Student: The target is the ADP-binding subunit of dihydroxyacetone kinase from Deinococcus.

Target sequence: MTSKQSVPTAQAVGMVQMLIDEVAAQPGLALGQAFSLARGRMAARPGPPEVGGALEDLGLTLTGSTDNLEAPLYGNVFLAMAGALQGADTVDRENFGEALTAGLDSVQTVGDTSPARRQLIDTLIAARNAYREAAQDGQPFAVCLDRMVAASQTVSQLDDAPASRTLPALILQTMARSLQGALN

Starting minibinder: MKISREAFYNFYDFILQLAEAKGKLTDELIKELDEQREAFLDSDDDDDDIDEHLRGLVRIFRKIIKKK

The two are predicted to dock like this:
Amino acid sequence: MTSKQSVPTAQAVGMVQMLIDEVAAQPGLALGQAFSLARGRMAARPGPPEVGGALEDLGLTLTGSTDNLEAPLYGNVFLAMAGALQGADTVDRENFGEALTAGLDSVQTVGDTSPARRQLIDTLIAARNAYREAAQDGQPFAVCLDRMVAASQTVSQLDDAPASRTLPALILQTMARSLQGALN
Amino acid sequence: MKISREAFYNFYDFILQLAEAKGKLTDELIKELDEQREAFLDSDDDDDDIDEHLRGLVRIFRKIIKKK
Repeated sequence: MTSKQSVPTAQAVGMVQMLIDEVAAQPGLALGQAFSLARGRMAARPGPPEVGGALEDLGLTLTGSTDNLEAPLYGNVFLAMAGALQGADTVDRENFGEALTAGLDSVQTVGDTSPARRQLIDTLIAARNAYREAAQDGQPFAVCLDRMVAASQTVSQLDDAPASRTLPALILQTMARSLQGALN
Repeated sequence: MKISREAFYNFYDFILQLAEAKGKLTDELIKELDEQREAFLDSDDDDDDIDEHLRGLVRIFRKIIKKK
């Protein structure tokens, strides 16, 4: 029996659910409430669970939020990822990499300069580049995810956030750990 | 949380800017965006109507980010 190299789309919805749980659990993080509201939208979505739809529901909830000026920034990332994963039966090394690239492109291309946007962009650049390099070297999906997380955490340390991860790094780690759990 | 009408205009503007930056702002895409904007202007301020109009914009956004 070979190791899994893909996660079925219905199971990959768990990645979005874990993401909502992890961000909502962060004390004092205003974005946590916006993430929590995505649960209702996801629960109301008709049809079989699929990861593109879950990311779309999270992205729309964040884009529509009026409680936090940075929520649309993250919303656009998740909407772009949702588009790249739309219609996929599984999440694998190739299409997750495409989703990362789509998310980065969406926030790099349009938007004002702000510290939060800079932090997100710098983190996504490092994470996507490390992921892509590992994929180009022929590494398995789980290893590409490890490289993504490691790169994201290096950027976080350079921002002098000693004991805690930045929000972009937390998001990437949560996605990676959820997918890796499903690959086992 | 309530989705505001500002969310529609913000996402509409984002889609327009992204399409232009990617070289995908065709006459057909502009027509689709105009149709969504007109439908939104004719709608009530009900939260359910705003959500449906946002999802209409997502369908257009999807065309911009797809490589296939």

All structures and binding effects discussed here come from prediction rather than measurement.

Does substituting F11A and F61W make this binder stickier to the target?

Tutor: No, it is predicted to be far less sticky. Binder F11, in helix 1, packs against target T63 and L79, while F61, in helix 3, rests on target L79 and A80. The mutant has no reliable pose. Removing one ring and enlarging the other probably spoils the fit around L79, though either could be responsible. The starting design remains the current lead.

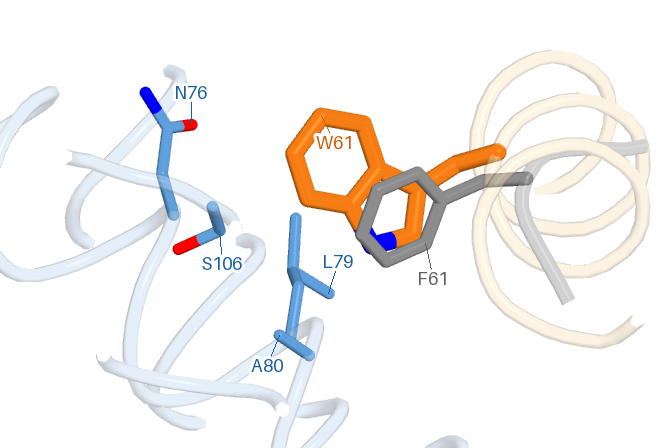
F61W near target N76, L79, A80 and S106, with the old side chain gray, the new one orange and target residues blue. The close-ups each come from a single predicted structure, whose polar contacts are dashed; the text goes by what most predictions agree on, which may be fewer bonds.

Student: Does R55K with F61E favour binding or disfavour it?

Tutor: It strongly disfavours predicted binding, and no convincing pose emerges. In helix 3, R55 forms salt bridges with target E56 and D57 and lies against L60, despite the like charges of R41 and R45 nearby. Lysine keeps that charge, so I suspect the glutamate facing nonpolar target L79 and A80, but the two aren't separated.

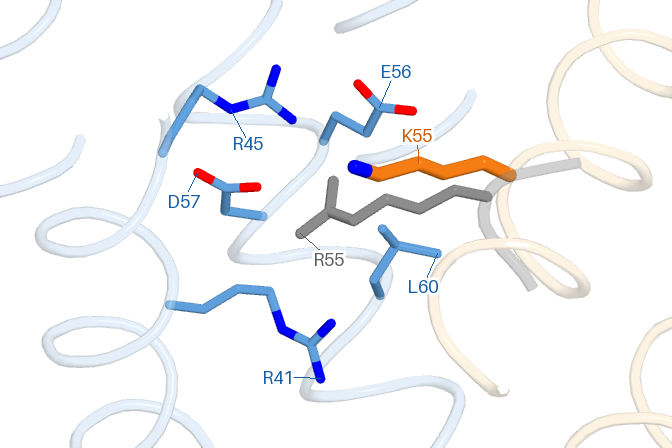
R55K near target R41, R45, E56, D57 and L60.

Student: Is L54I bad news for binding?

Tutor: Neither good nor bad, by prediction, so the current lead stays. L54 in helix 3 only grazes target L60, whereas isoleucine packs against L60 and L79. However, the pose shifts: among other changes, binder F11 loses target T63, and F14 trades N76 and V110 for D105. Gains and losses seem to cancel.

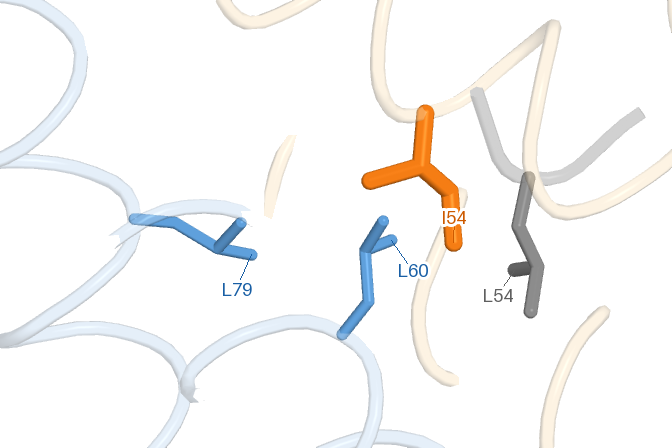
L54I near target L60 and L79.

Student: Does L54M make the binder stickier?

Tutor: Yes, far stickier in the model, and it becomes the current lead. Methionine settles against target L60, and binder V58 gains target L79. Isoleucine also reaches L60, so the advantage may be that a flexible, unbranched chain fills the space without disturbing other contacts.

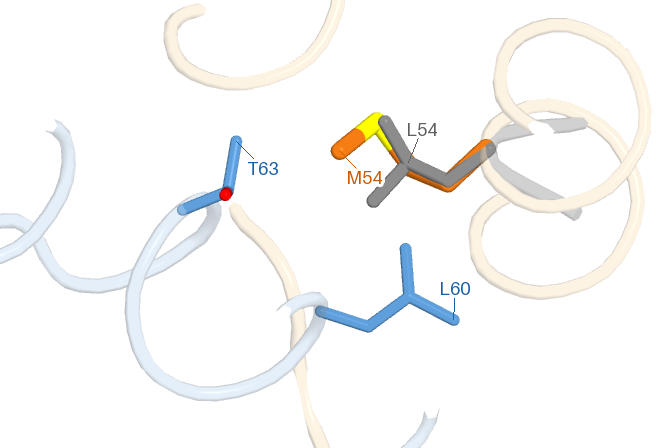
L54M near target L60 and T63.

Student: Does F11L with K22R favour binding?

Tutor: It heavily disfavours computed binding. Leucine merely brushes target N76 and L79, where phenylalanine packs on T63 and L79, and binder V58 loses L79 too. Further along helix 1, arginine turns a marginal contact into a hydrogen bond to the backbone of target D105. That apparently cannot offset the thinner packing.

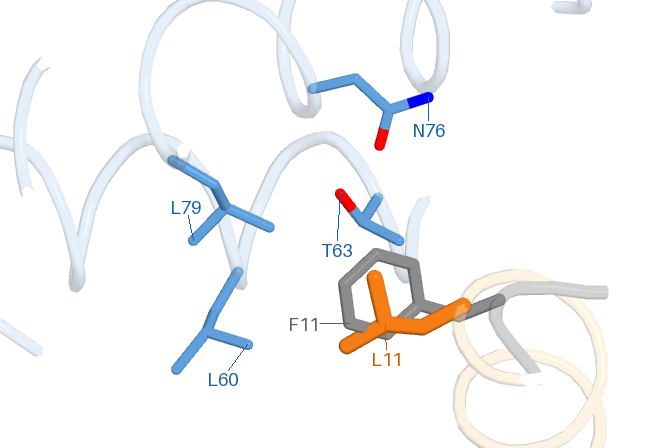
F11L near target L60, T63, N76 and L79.

Student: Is L18V with I65H bad news?

Tutor: Yes, very bad news for predicted binding, with no dependable pose. L18 in helix 1 covers target T109 and V110, and I65 in helix 3 covers target A80. Valine is shorter and less suited to a helix, and histidine is more polar, so either could undo that packing.

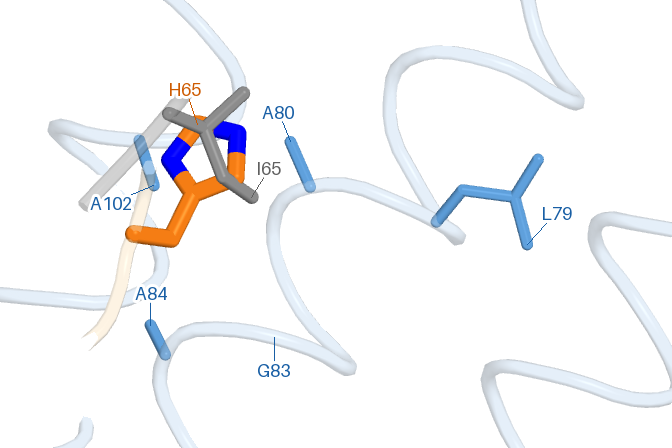
I65H near target L79, A80, G83, A84 and A102.

Student: Does F14N make it stickier?

Tutor: Yes, it is expected to be stickier, and it joins L54M in the current lead. The helix 1 phenylalanine lies against target N76 and V110. Asparagine instead hydrogen-bonds to N76, and binder F61 gains contact with N76 as well. Binder Q17 and L18 let go of the target's T109 and V110 patch, so the better pairing around N76 seems to outweigh that loss here.

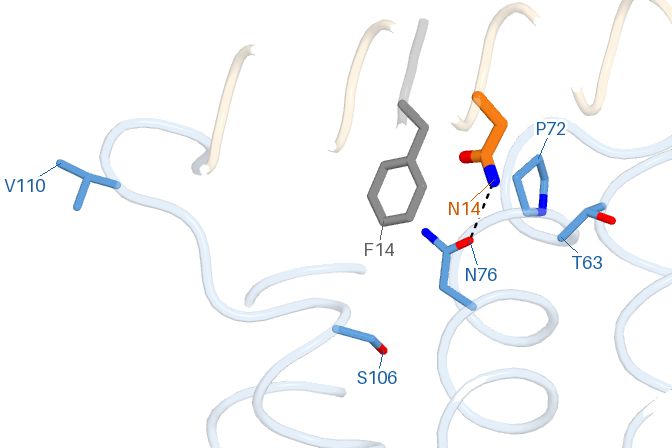
F14N near target T63, P72, N76, S106 and V110.

Student: Does E6D with F11K favour binding or disfavour it?

Tutor: The prediction sharply disfavours it. In helix 1, the shorter aspartate loses glutamate's contact with target T66. Lysine keeps target T63 but gives up L60 and L79. It hydrogen-bonds to target N76, while binder N14 and F61 both lose that residue. A charge probably sits poorly beside those leucines, though E6D may contribute.

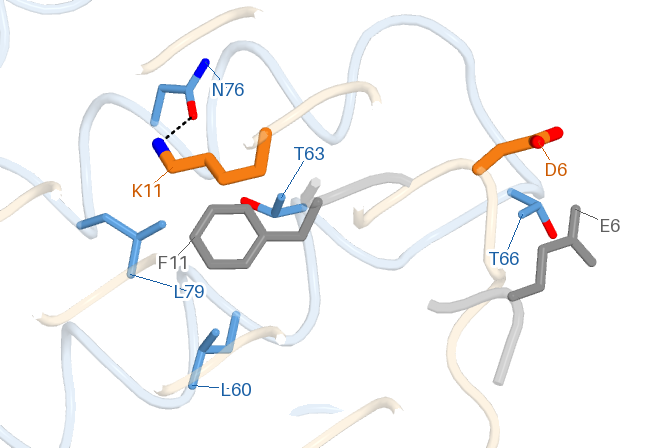
F11K and E6D near target L60, T63, T66, N76 and L79.

Student: Is I3V with A21K bad news?

Tutor: Yes, modelled binding is much worse. Loop residue 3 only skims target R41 before and after, lysine in helix 1 gains packing on target T109, and binder A7 loses target G64. These small changes don't explain so large a drop.

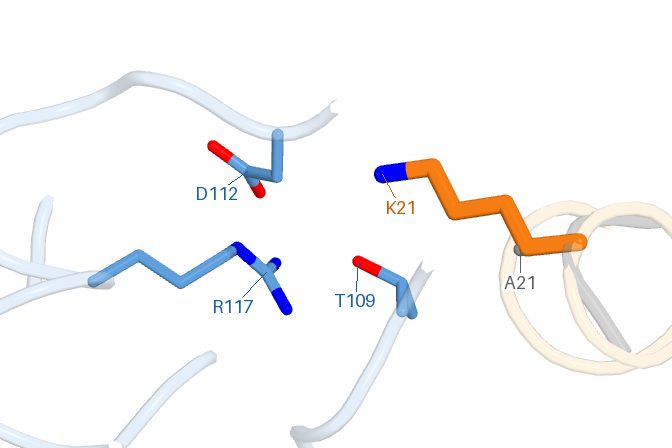
A21K near target T109, D112 and R117.

Student: Does R62W make it stickier?

Tutor: No, it is predicted to be about equally sticky and isn't kept. R62 in helix 3 makes a salt bridge with target E56 and a hydrogen bond with Q86. Tryptophan spreads over E56, A82, G83 and Q86 and hydrogen-bonds to the backbone of L79, which looks like an even trade.

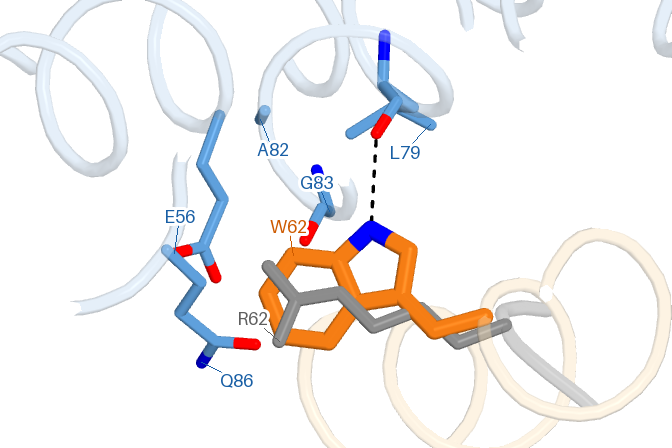
R62W near target E56, L79, A82, G83 and Q86.

Student: Does R62Q favour binding?

Tutor: It favours predicted binding and enters the current lead. Glutamine gives up arginine's partners to bond with the target's L79 backbone and rest on G83. Binder R59 takes over the salt bridge to target E56, and I65 gains target A102, although V58 loses L60. Tryptophan makes the backbone bond too, so the benefit may come from making it compactly while a neighbour pairs with E56.

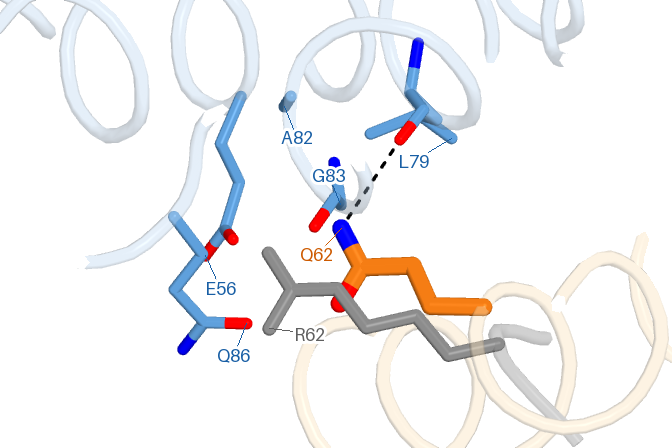
R62Q near target E56, L79, A82, G83 and Q86.

Student: Is A7Y with F61Y bad news?

Tutor: Yes, the model makes it very bad news. A7 in helix 1 fits against target G64, whereas tyrosine there meets T63. Y61 keeps target L79 and A80 and bonds to the N76 backbone, but binder F11 loses T63 and L79, and N14 loses its hydrogen bond. The added bulk may be crowding helix 1 out of place.

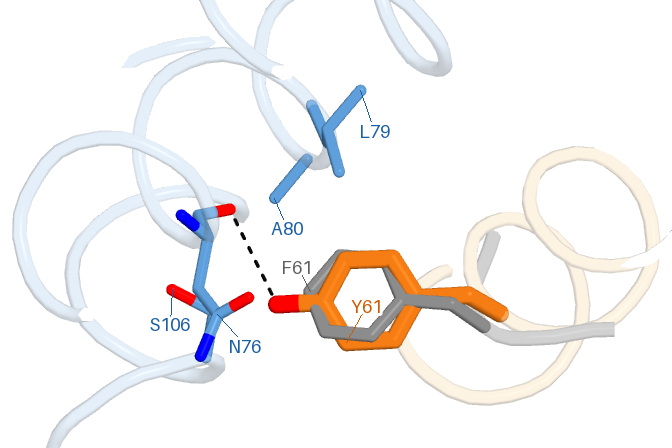
F61Y near target N76, L79, A80 and S106.

Student: Does R59Y make it stickier?

Tutor: No, about equally sticky by prediction, so R59 stays. This helix 3 position loses its salt bridge to target E56, and tyrosine finds no lasting partner. Binder K22 also loses target D105. Q62 picks up a hydrogen bond to E56, which may compensate.

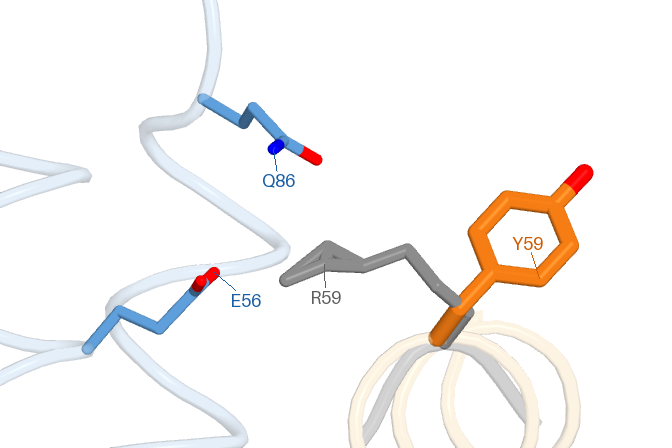
R59Y near target E56 and Q86.

Student: Does N14H with F61L favour binding or disfavour it?

Tutor: It greatly disfavours computed binding. Histidine preserves the hydrogen bond to target N76 and adds packing there. Leucine holds only target L79, where phenylalanine spans N76, L79 and A80. Losing the broad ring is the likelier cause, though it isn't isolated.

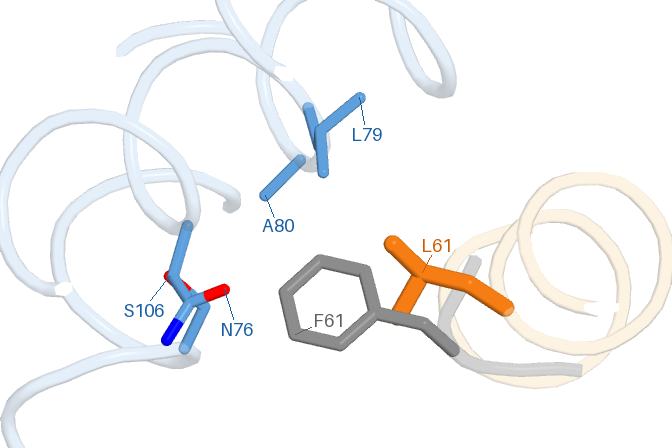
F61L near target N76, L79, A80 and S106.

Student: Is E6D with A21E bad news?

Tutor: Yes, predicted binding is worse. Aspartate again fails to hold target T66. A21 has no steady partner, and glutamate there just brushes target Q108, T109 and R117, forming no salt bridge. The mutant seems to lose a contact for little return.

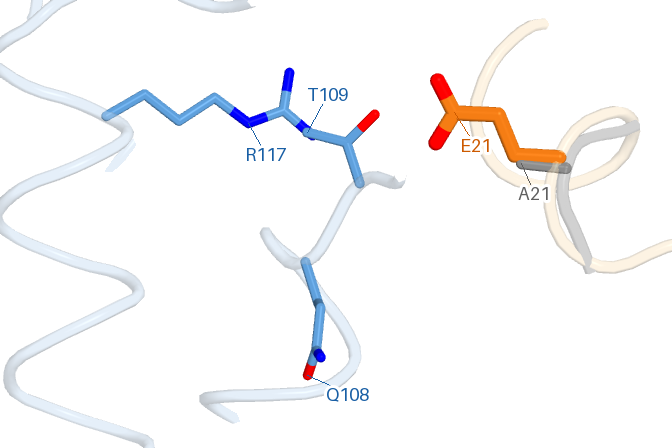
A21E near target Q108, T109 and R117.

Student: Does F11H with K22R make it stickier?

Tutor: No, it is modelled as far less sticky. Histidine keeps target T63 but loses L79, while R22 turns packing on target D105 into a salt bridge. The more polar ring may cover L79 poorly, but both mutants with K22R also alter F11, so arginine's own effect is unknown.

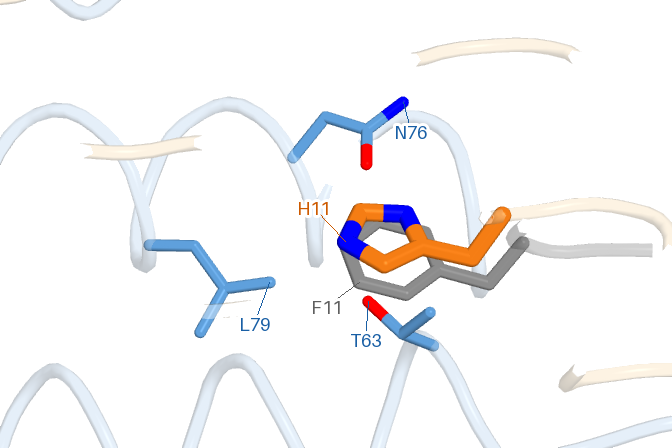
F11H near target T63, N76 and L79.

Student: Does I3F with F11Q favour binding?

Tutor: It seems neutral in the prediction, and the current lead stands. F3 covers the same target R41, L60 and G64 as isoleucine. Q11 swaps packing on T63 and L79 for a hydrogen bond to target N76, which binder N14 loses, and M54 loses L60. Meanwhile binder M1 gains target L37 and T61, and Q17 gains V110. So F11 can be replaced in this pairing, perhaps because the binder's N-terminus makes up the difference.

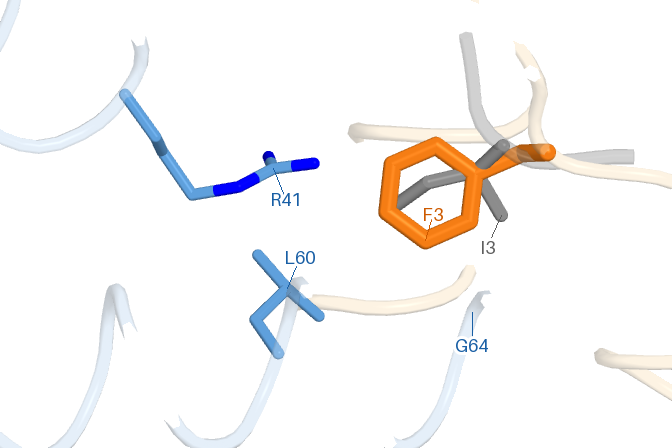
I3F near target R41, L60 and G64.

Student: Is N14F with D51E bad news?

Tutor: No, it's good news for predicted binding, and it becomes the current lead. In helix 3, glutamate keeps aspartate's salt bridge to target R41, and its longer chain also packs on R41 and L60. Restoring F14 exchanges the N76 hydrogen bond for packing on target N76 and V110. Binder L18 regains target T109, K22 forms a salt bridge with D105, and F61 gains S106, while I65 loses A80. Since F14N helps an earlier lead, D51E may supply the gain, or position 14 may depend on its surroundings.

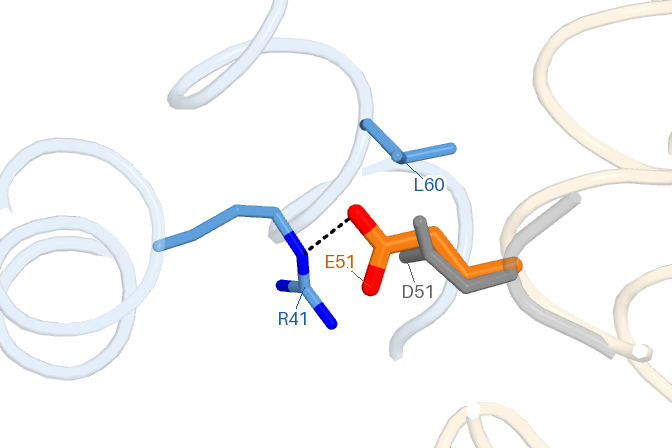
D51E near target R41 and L60.

Student: Which design is best overall?

Tutor: This one, which carries D51E, L54M and R62Q. It has a confidently modelled interface and is predicted to bind far better than the start.

Final sequence: MKISREAFYNFYDFILQLAEAKGKLTDELIKELDEQREAFLDSDDDDDDIEEHMRGLVRIFQKIIKKK

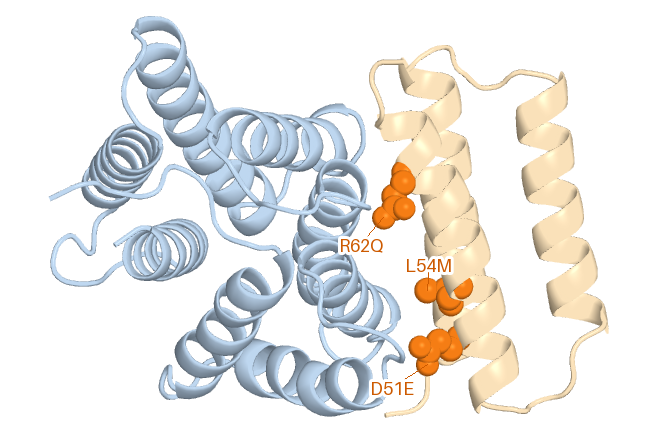
The whole final complex, with the target pale blue, the binder pale orange and side chains that differ from the start as orange spheres.

Student: What does this target want from a binder?

Tutor: The predictions favour a nonpolar centre over target L60, T63, L79 and A80, covered by phenylalanines at binder positions 11 and 61, flexible methionine at 54 and valine at 58. Binder A7 fits against target G64, with I3, L18 and I65 extending the packing. Position 14 can meet target N76 with either a ring or an amide.

Around that centre, they favour binder E51 reaching target R41, R55 pairing with E56 and D57, K22 facing D105, E6 resting on T66, and a compact glutamine at 62 bonding to the L79 backbone. Position 59 looks more forgiving.

They argue against replacing F61, against small or charged residues at 11, and against bulk at 7 or shortening at 6, though all that evidence comes from paired substitutions. A new hydrogen bond or salt bridge is seldom predicted to repay lost packing around target L79.